User: The target is the omega subunit of DNA-directed RNA polymerase from the PVC group, or possibly one domain of it: MIEALKSDEIVQKVGGRFRLTALIQKRLGEIIDGARPLVERNGMSDLEIVIEEIMQDKITINDGTGGDA

The starting design is a 94-residue minibinder: SRAERRVLRAVEGVGEPEILEIVRAFMENLPEGLKLLAEFQRNRASKLSKKTVRKLRKALREIERMAREEEDEDERDKLELARVAVRLIIEAAQ

Modelled complex:
């Protein structure tokens, strides 16, 4: 039920509005530069693809520390 | 809020009502803002004019200055959302 996935769920999925916009900005740039979408295009614009990738949990934020002890 | 009024004033100078609505939505309801931006990108037959892009980059610099100077975290968050909205509009319109 796509409409049951409210806008707040996408924000919480990523961990905050600022984190969400940073992820979108980065991924949209990658797609514009030619990166292959991780979801079916289905006539979607590049921005719609990025949103769908997030909704399907195909991409996430990496905080850059990476390491785990 | 104070940040919202300053941002909307800066973006109003661009002279594109649909762009103003996208920026407003980013600050108030991010998912709605993203929907409006996607529709904006899909519905445009042509790129934004160079003049409009230049005005957007000017507004972007103003918003970035506001965010750097803002000490209130809640107001700064709104400024950062507006900053991203303007950057995404520029990217989507090219």
């Amino acid at each position: 039920m796509i409409e049951a996935l409210k806008s707040d769920e996408i924000v919480q999925k990523v961990g905050g509005r600022f984190r969400l916009t940073a992820l979108i900005q980065k991924r949209l740039g990658e797609i514009i530069d030619g990166a292959r979408p991780l979801v079916e295009r289905n006539g979607m614009s590049d921005l719609e693809i990025v949103i769908e990738e997030i909704m399907q949990d195909k991409i996430t934020i990496n905080d850059g520390t990476g390491g785990d002890a | 809020s104070r940040a919202e009024r300053r941002v909307l004033r800066a973006v109003e100078g661009v002279g594109e009502p649909e762009i103003l609505e996208i920026v407003r939505a980013f600050m108030e309801n991010l998912p709605e803002g993203l929907k409006l931006l996607a529709e904006f990108q899909r519905n445009r037959a042509s790129k934004l004019s160079k003049k409009t892009v230049r005005k957007l980059r000017k507004a972007l610099r103003e918003i970035e200055r506001m965010a750097r100077e803002e000490e209130d975290e809640d107001e700064r968050d709104k400024l950062e959302l507006a900053r991203v909205a303007v950057r995404l509009i520029i990217e989507a319109a090219q």

What is the site like?

Advisor: It is mostly helical. The target offers hydrophobic side chains, including Leu5, Phe18, Ile24, Leu28 and Leu47, among polar and charged ones such as Arg17, Gln25 and Glu48. Every structure and binding outcome here comes from computation rather than experiment. The starting design, our initial baseline, has no reliably predicted position on the target.

User: What does the first step, Leu37Trp in the binder, do?

Advisor: It ranks lower than the baseline. A branched aliphatic side chain on helix 3 becomes a much larger indole, which may be hard to accommodate. Neither version is placed with confidence, so no particular contact explains the result.

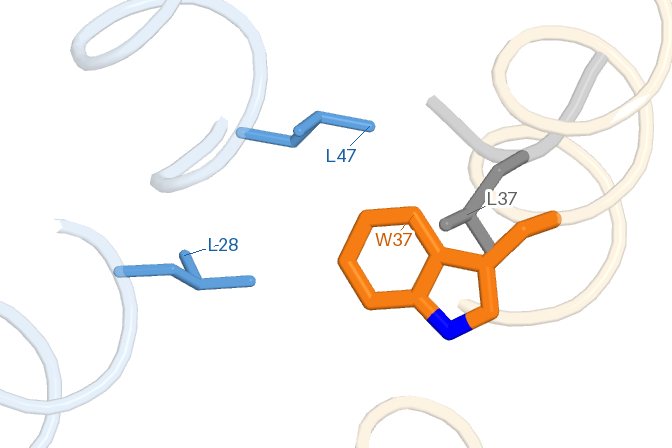
Leu37Trp is shown with the old side chain in gray, the new one in orange, and target Leu28 and Leu47 in blue. These views use one predicted model apiece and draw its polar contacts as dashes; the text follows the consensus of the predictions, so the two can differ.

User: And Ala38Lys, next door?

Advisor: This mutation is predicted to destabilize the complex. Lysine replaces a methyl group on helix 3 with a long, positively charged chain. With the docking uncertain, the effects of size and charge cannot be separated.

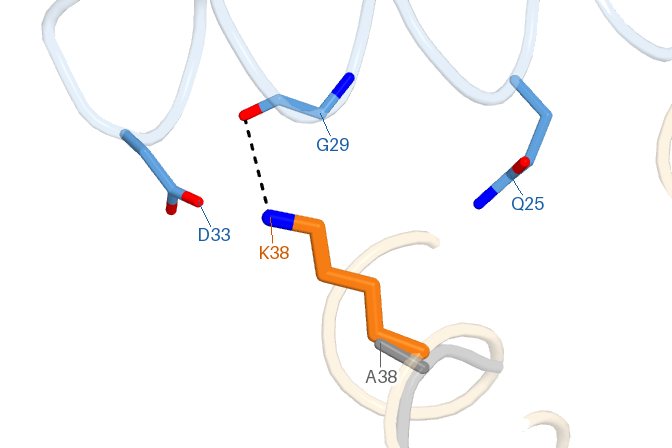
Ala38Lys appears with target Gln25, Gly29 and Asp33, the old binder laid onto the new pose.

User: How does Pro31Glu fare?

Advisor: It is inferior by the score, so Pro31 stays. Proline restricts the backbone at this point in helix 3, whereas glutamate is flexible and negatively charged. The models are too unsettled to show which difference matters.

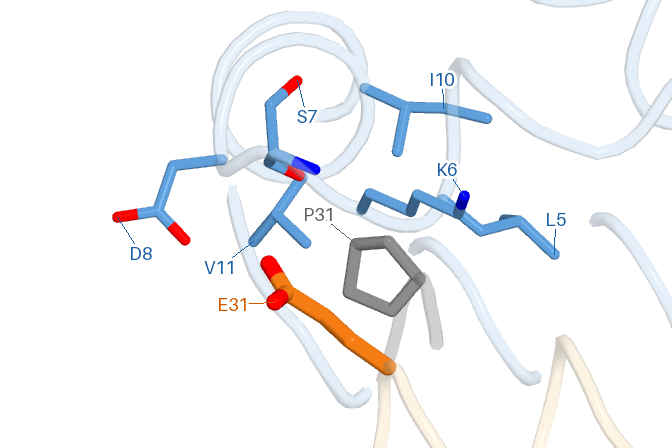
Pro31Glu is drawn with target Leu5, Lys6, Asp8 and Val11.

User: What about reversing a charge with Arg42Glu?

Advisor: The reversal ranks lower. This helix 3 position may prefer a positive charge or arginine's longer reach, though neither model establishes a partner on the target.

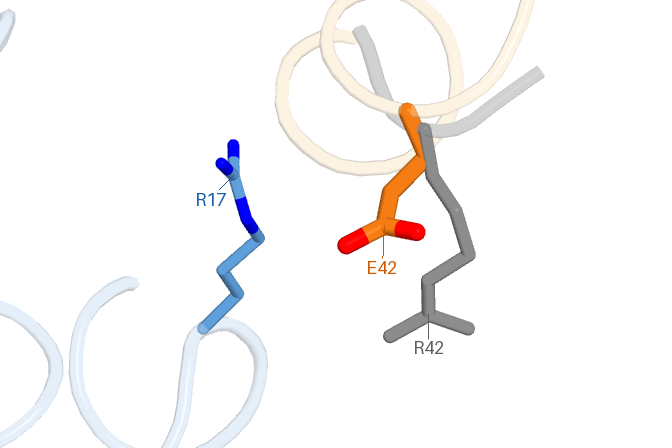
Arg42Glu is shown with target Arg17, the old binder superimposed on the new pose.

User: What happens with Ala38Asp?

Advisor: Aspartate is predicted to destabilize the complex. Both charges have now lost to alanine, which suggests that the sign of the charge is not the issue. Alanine is smaller than either replacement and more favorable to a helix.

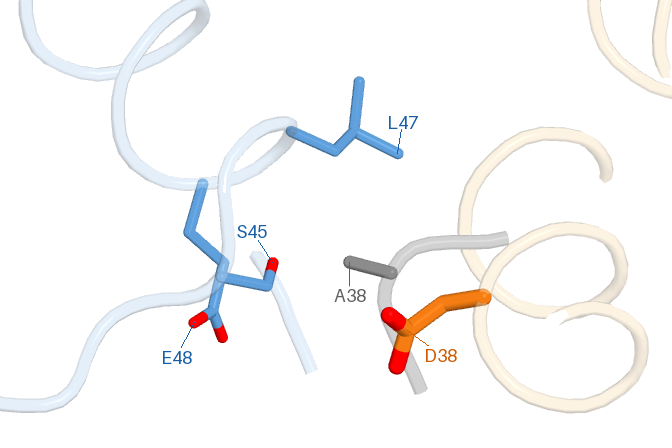
Ala38Asp appears alongside target Ser45, Leu47 and Glu48.

User: How does Leu37Lys compare?

Advisor: By the score, it is inferior to the baseline. Lysine keeps a hydrocarbon stretch but ends in a charge that is costly to bury. Together with tryptophan, it suggests that position 37 suits a medium-sized hydrophobic residue.

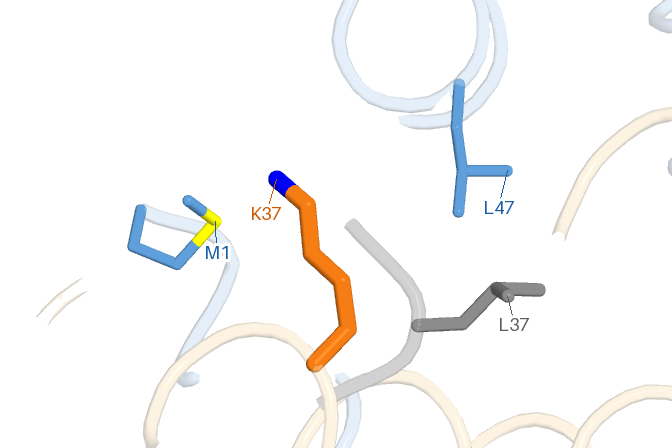
Leu37Lys is drawn with target Met1 and Leu47.

User: And Ala38Arg?

Advisor: It ranks lower. Arginine can form salt bridges and hydrogen bonds, but there is no dependable pose in which to look for them. Like lysine and aspartate, it needs more room than alanine.

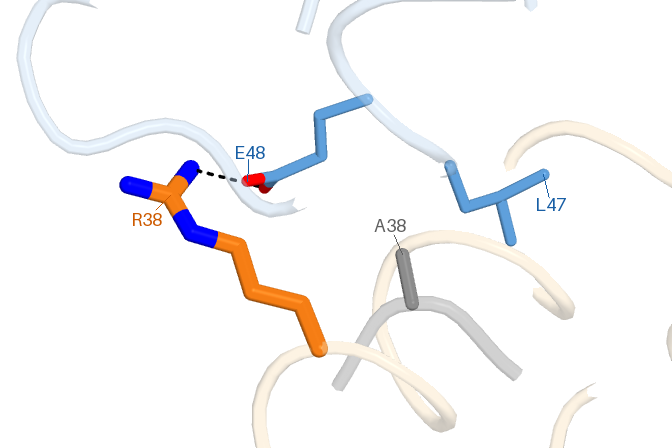
Ala38Arg is shown with target Leu47 and Glu48.

User: Over on the binder's helix 5, what does Leu88Arg do?

Advisor: The complex is predicted to be destabilized. A compact nonpolar side chain gives way to a long, charged one. Lost hydrophobic packing is plausible, although the binder's placement remains doubtful.

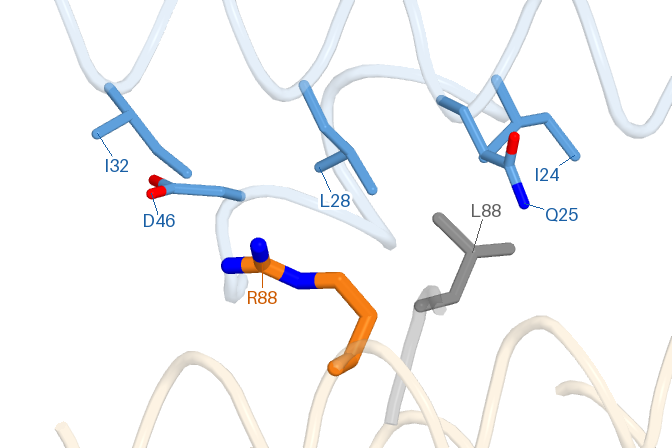
Leu88Arg appears with target Ile24, Gln25, Leu28, Ile32 and Asp46.

User: What comes of Leu34Phe?

Advisor: This step ranks below the baseline. The helix 3 position stays hydrophobic, but a flat, rigid ring replaces leucine's branched tip. Shape may therefore matter here, though no trustworthy contacts confirm it.

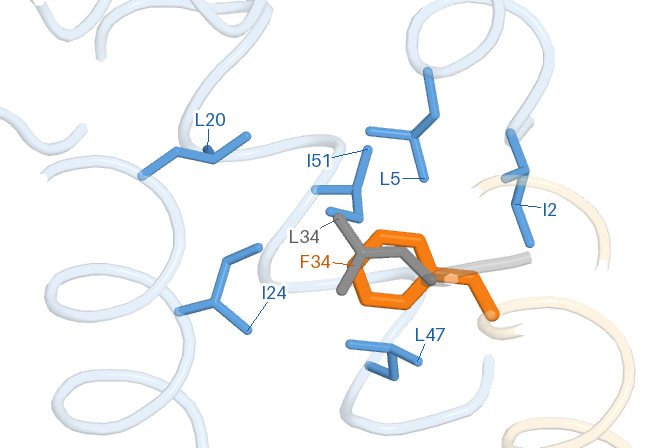
Leu34Phe is drawn with target Leu5, Leu20, Ile24 and Leu47.

User: And the same ring in Ala38Phe?

Advisor: It is inferior by the score. Phenylalanine is uncharged, so charge alone cannot account for the losses at position 38. Added bulk is what the replacements share.

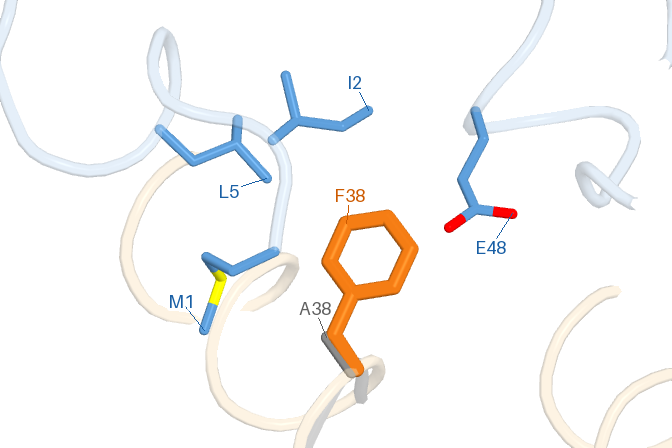
Ala38Phe is shown with target Met1, Ile2, Leu5 and Glu48, the old binder overlaid on the new pose.

User: Where does Pro31Tyr land?

Advisor: It ranks about level with the baseline and is not carried forward. Tyrosine and proline both offer a ring with nonpolar surface, which might be why tyrosine is tolerated where glutamate is not. The pose is still unresolved.

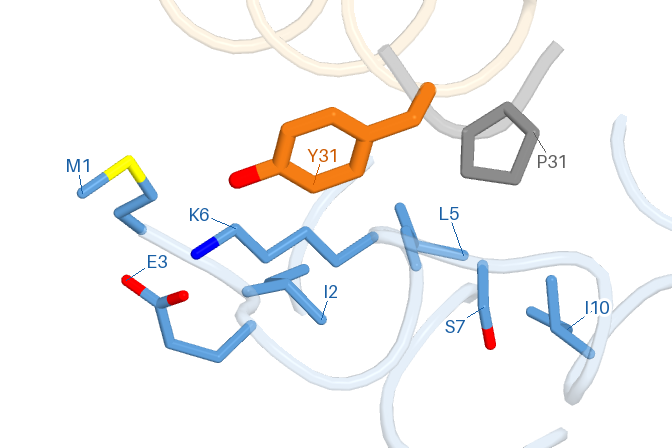
Pro31Tyr appears with target Met1, Ile2, Leu5 and Ile10.

User: What is the result of Leu88Asp?

Advisor: The mutation is predicted to destabilize the complex. Aspartate is short, charged and a poor helix former. Since arginine also loses here, the common cause may be the removal of leucine's nonpolar surface.

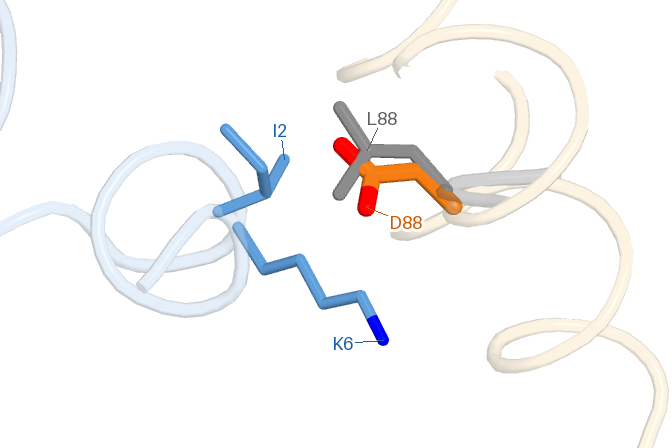
Leu88Asp is drawn with target Ile2 and Lys6, the old binder laid onto the new pose.

User: And Leu88Ala?

Advisor: Alanine ranks lower too. It suits a helix and adds no charge, so this is a cleaner test of trimming the side chain. Leucine's hydrophobic bulk seems to contribute, though these models cannot say against what.

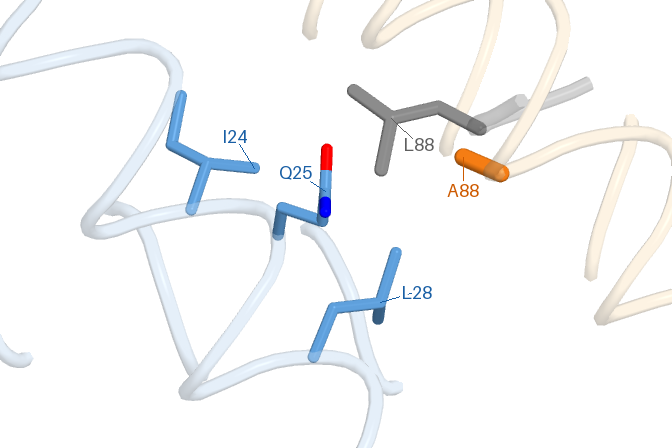
Leu88Ala is shown with target Ile24, Gln25 and Leu28.

User: How about Ala38His?

Advisor: Histidine is inferior to alanine by the score. Its polar ring joins the basic, acidic and hydrophobic replacements in losing. Limited space is the simplest inference, even without a firm pose.

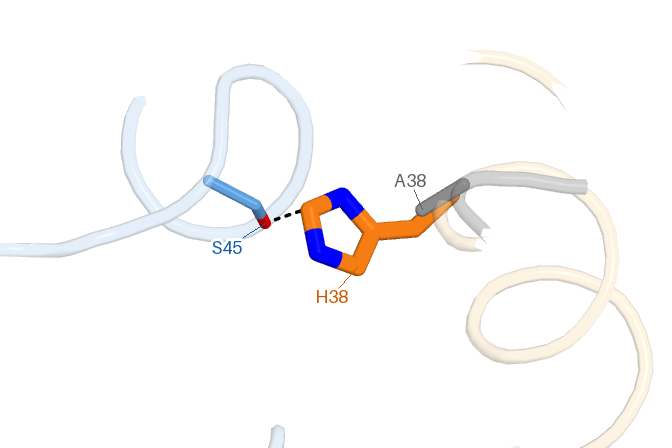
Ala38His appears with target Ser45, the old binder superimposed on the new pose.

User: What does Leu88His give?

Advisor: It is predicted to destabilize the complex. Histidine is nearer to leucine in size than alanine is, but it is flat and polar. Filling the space is apparently not enough at position 88.

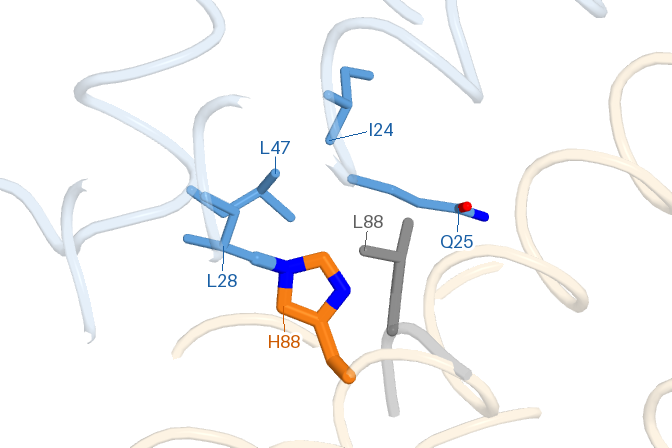
Leu88His is drawn with target Ile24, Gln25, Leu28 and Leu47.

User: And Leu34Met?

Advisor: This variant ranks lower. Methionine is hydrophobic and similar in volume, but unbranched and more flexible. As with phenylalanine, the loss may reflect a preference for leucine's shape, which the uncertain docking cannot verify.

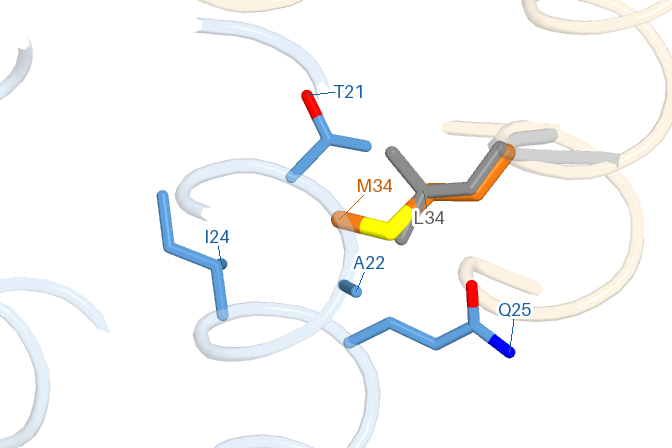
Leu34Met is shown with target Thr21, Ala22, Ile24 and Gln25, the old binder overlaid on the new pose.

User: What does Leu30Phe do?

Advisor: The ranking is essentially unchanged, and the starting design remains the baseline. This helix 3 position seems to accept an aromatic ring more readily than position 34 does, but the binder still lacks a convincing placement.

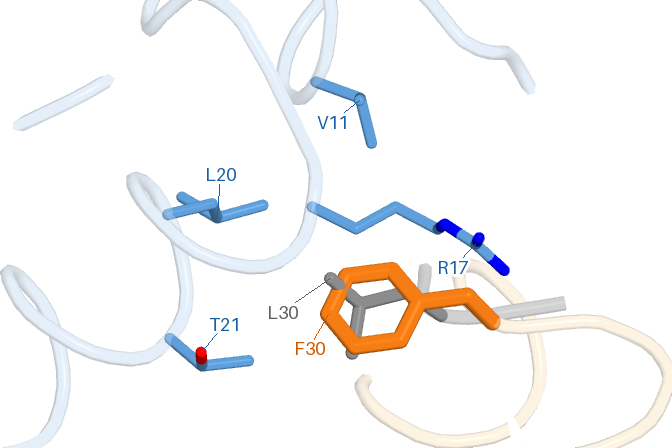
Leu30Phe appears with target Val11, Arg17, Leu20 and Thr21.

User: How does Glu80Leu fare?

Advisor: It ranks far higher and becomes the baseline. With glutamate at this helix 5 position, no contacts could be trusted. With leucine, the binder adopts a confident pose in which Leu80 rests against target Phe18.

A carboxylate pressed against a phenyl ring would give up water with little in return, whereas leucine can cover the ring with nonpolar surface. Removing that mismatch probably helps the wider interface settle.

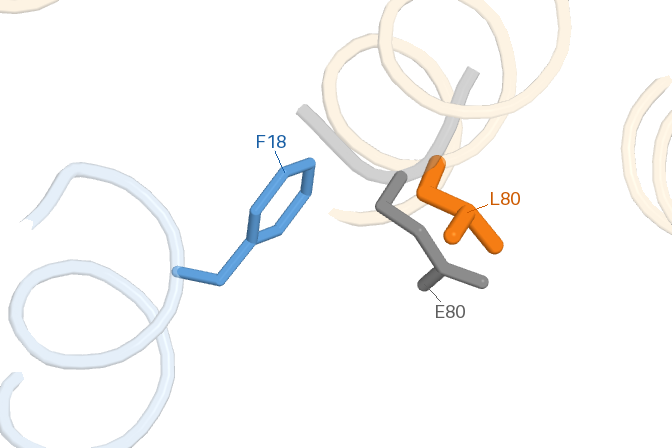
Glu80Leu is drawn with target Phe18.

User: With Leu80 in place, what does Lys35Ala do?

Advisor: It is predicted to stabilize the complex further and is kept. On helix 3, Lys35 lies against target Ile2 and Leu5, while Ala35 touches target Met1 and Leu5. These partners all have hydrophobic side chains, so a small, helix-favoring methyl group plausibly suits them better than a long chain ending in a charge.

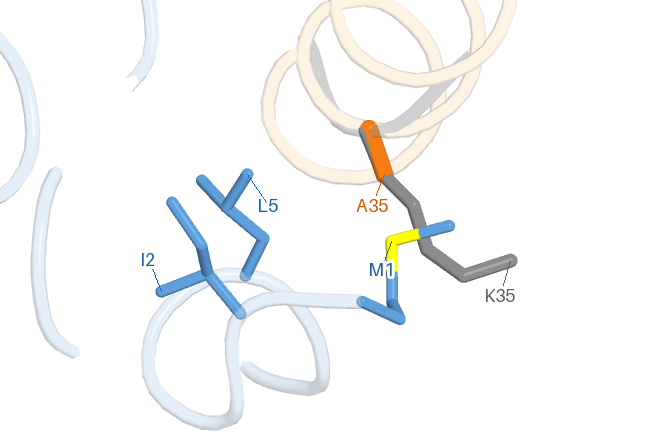
Lys35Ala is shown with target Met1, Ile2 and Leu5.

User: Which design is best overall?

Advisor: The one carrying Glu80Leu and Lys35Ala, which ranks far higher than the start and has a confidently predicted interface: SRAERRVLRAVEGVGEPEILEIVRAFMENLPEGLALLAEFQRNRASKLSKKTVRKLRKALREIERMAREEEDEDERDKLLLARVAVRLIIEAAQ

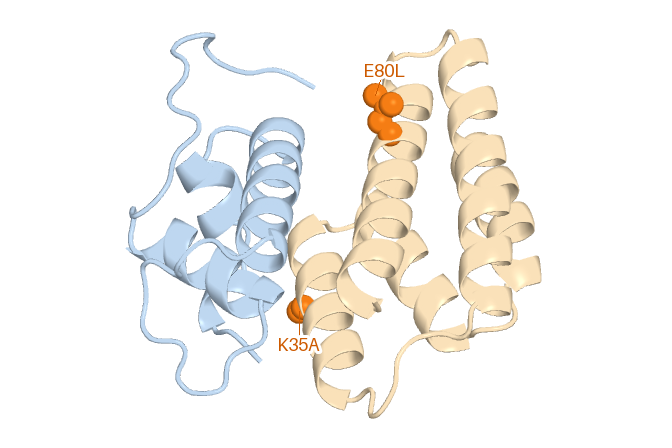
The whole final complex shows the target in pale blue and the binder in pale orange, with the changed side chains, Ala35 and Leu80, as orange spheres.

User: What does this target want from a binder?

Advisor: The predictions favor a largely hydrophobic face built from the binder's helices 3 and 5. On helix 5, Leu80 and Leu81 cover target Phe18, with Leu81 also meeting target Arg17. Binder Val84 lies against target Thr21 and Gln25, and binder Leu88 against target Ile24 and Gln25. That packing may explain why charged, polar and shortened replacements at 88 all rank lower.

On helix 3, Leu30 contacts target Arg17, Leu20 and Thr21, and Pro31 meets target Leu5 and Val11. Binder Leu34 touches target Leu5 and Ile24, while Ala35 sits by target Met1 and Leu5. Binder Leu37 and Ala38 share target Leu47.

Polar residues complete the modelled interface. Salt bridges join binder Arg42 to target Glu48 and binder Asp77 to target Arg17, and the former suggests that Arg42Glu would bring like charges together. Binder Gln41 hydrogen-bonds to target Ser45, and binder Glu91 leans on target Leu28 and Ile32. Positions 41, 77, 81, 84 and 91 are never varied, so their roles rest on the structure alone.

The favored side chains are thus leucine at 34, 37, 80 and 88, alanine at 35 and 38, and arginine at 42. Phenylalanine at 30 and tyrosine at 31 are tolerated without gain. The predictions argue against glutamate at 31, 42 or 80, lysine at 35, added bulk at 38, and changes to the shape or polarity of leucines 34, 37 and 88. The preferences at 80 and 35 are the best supported, because the other comparisons are between designs with uncertain poses.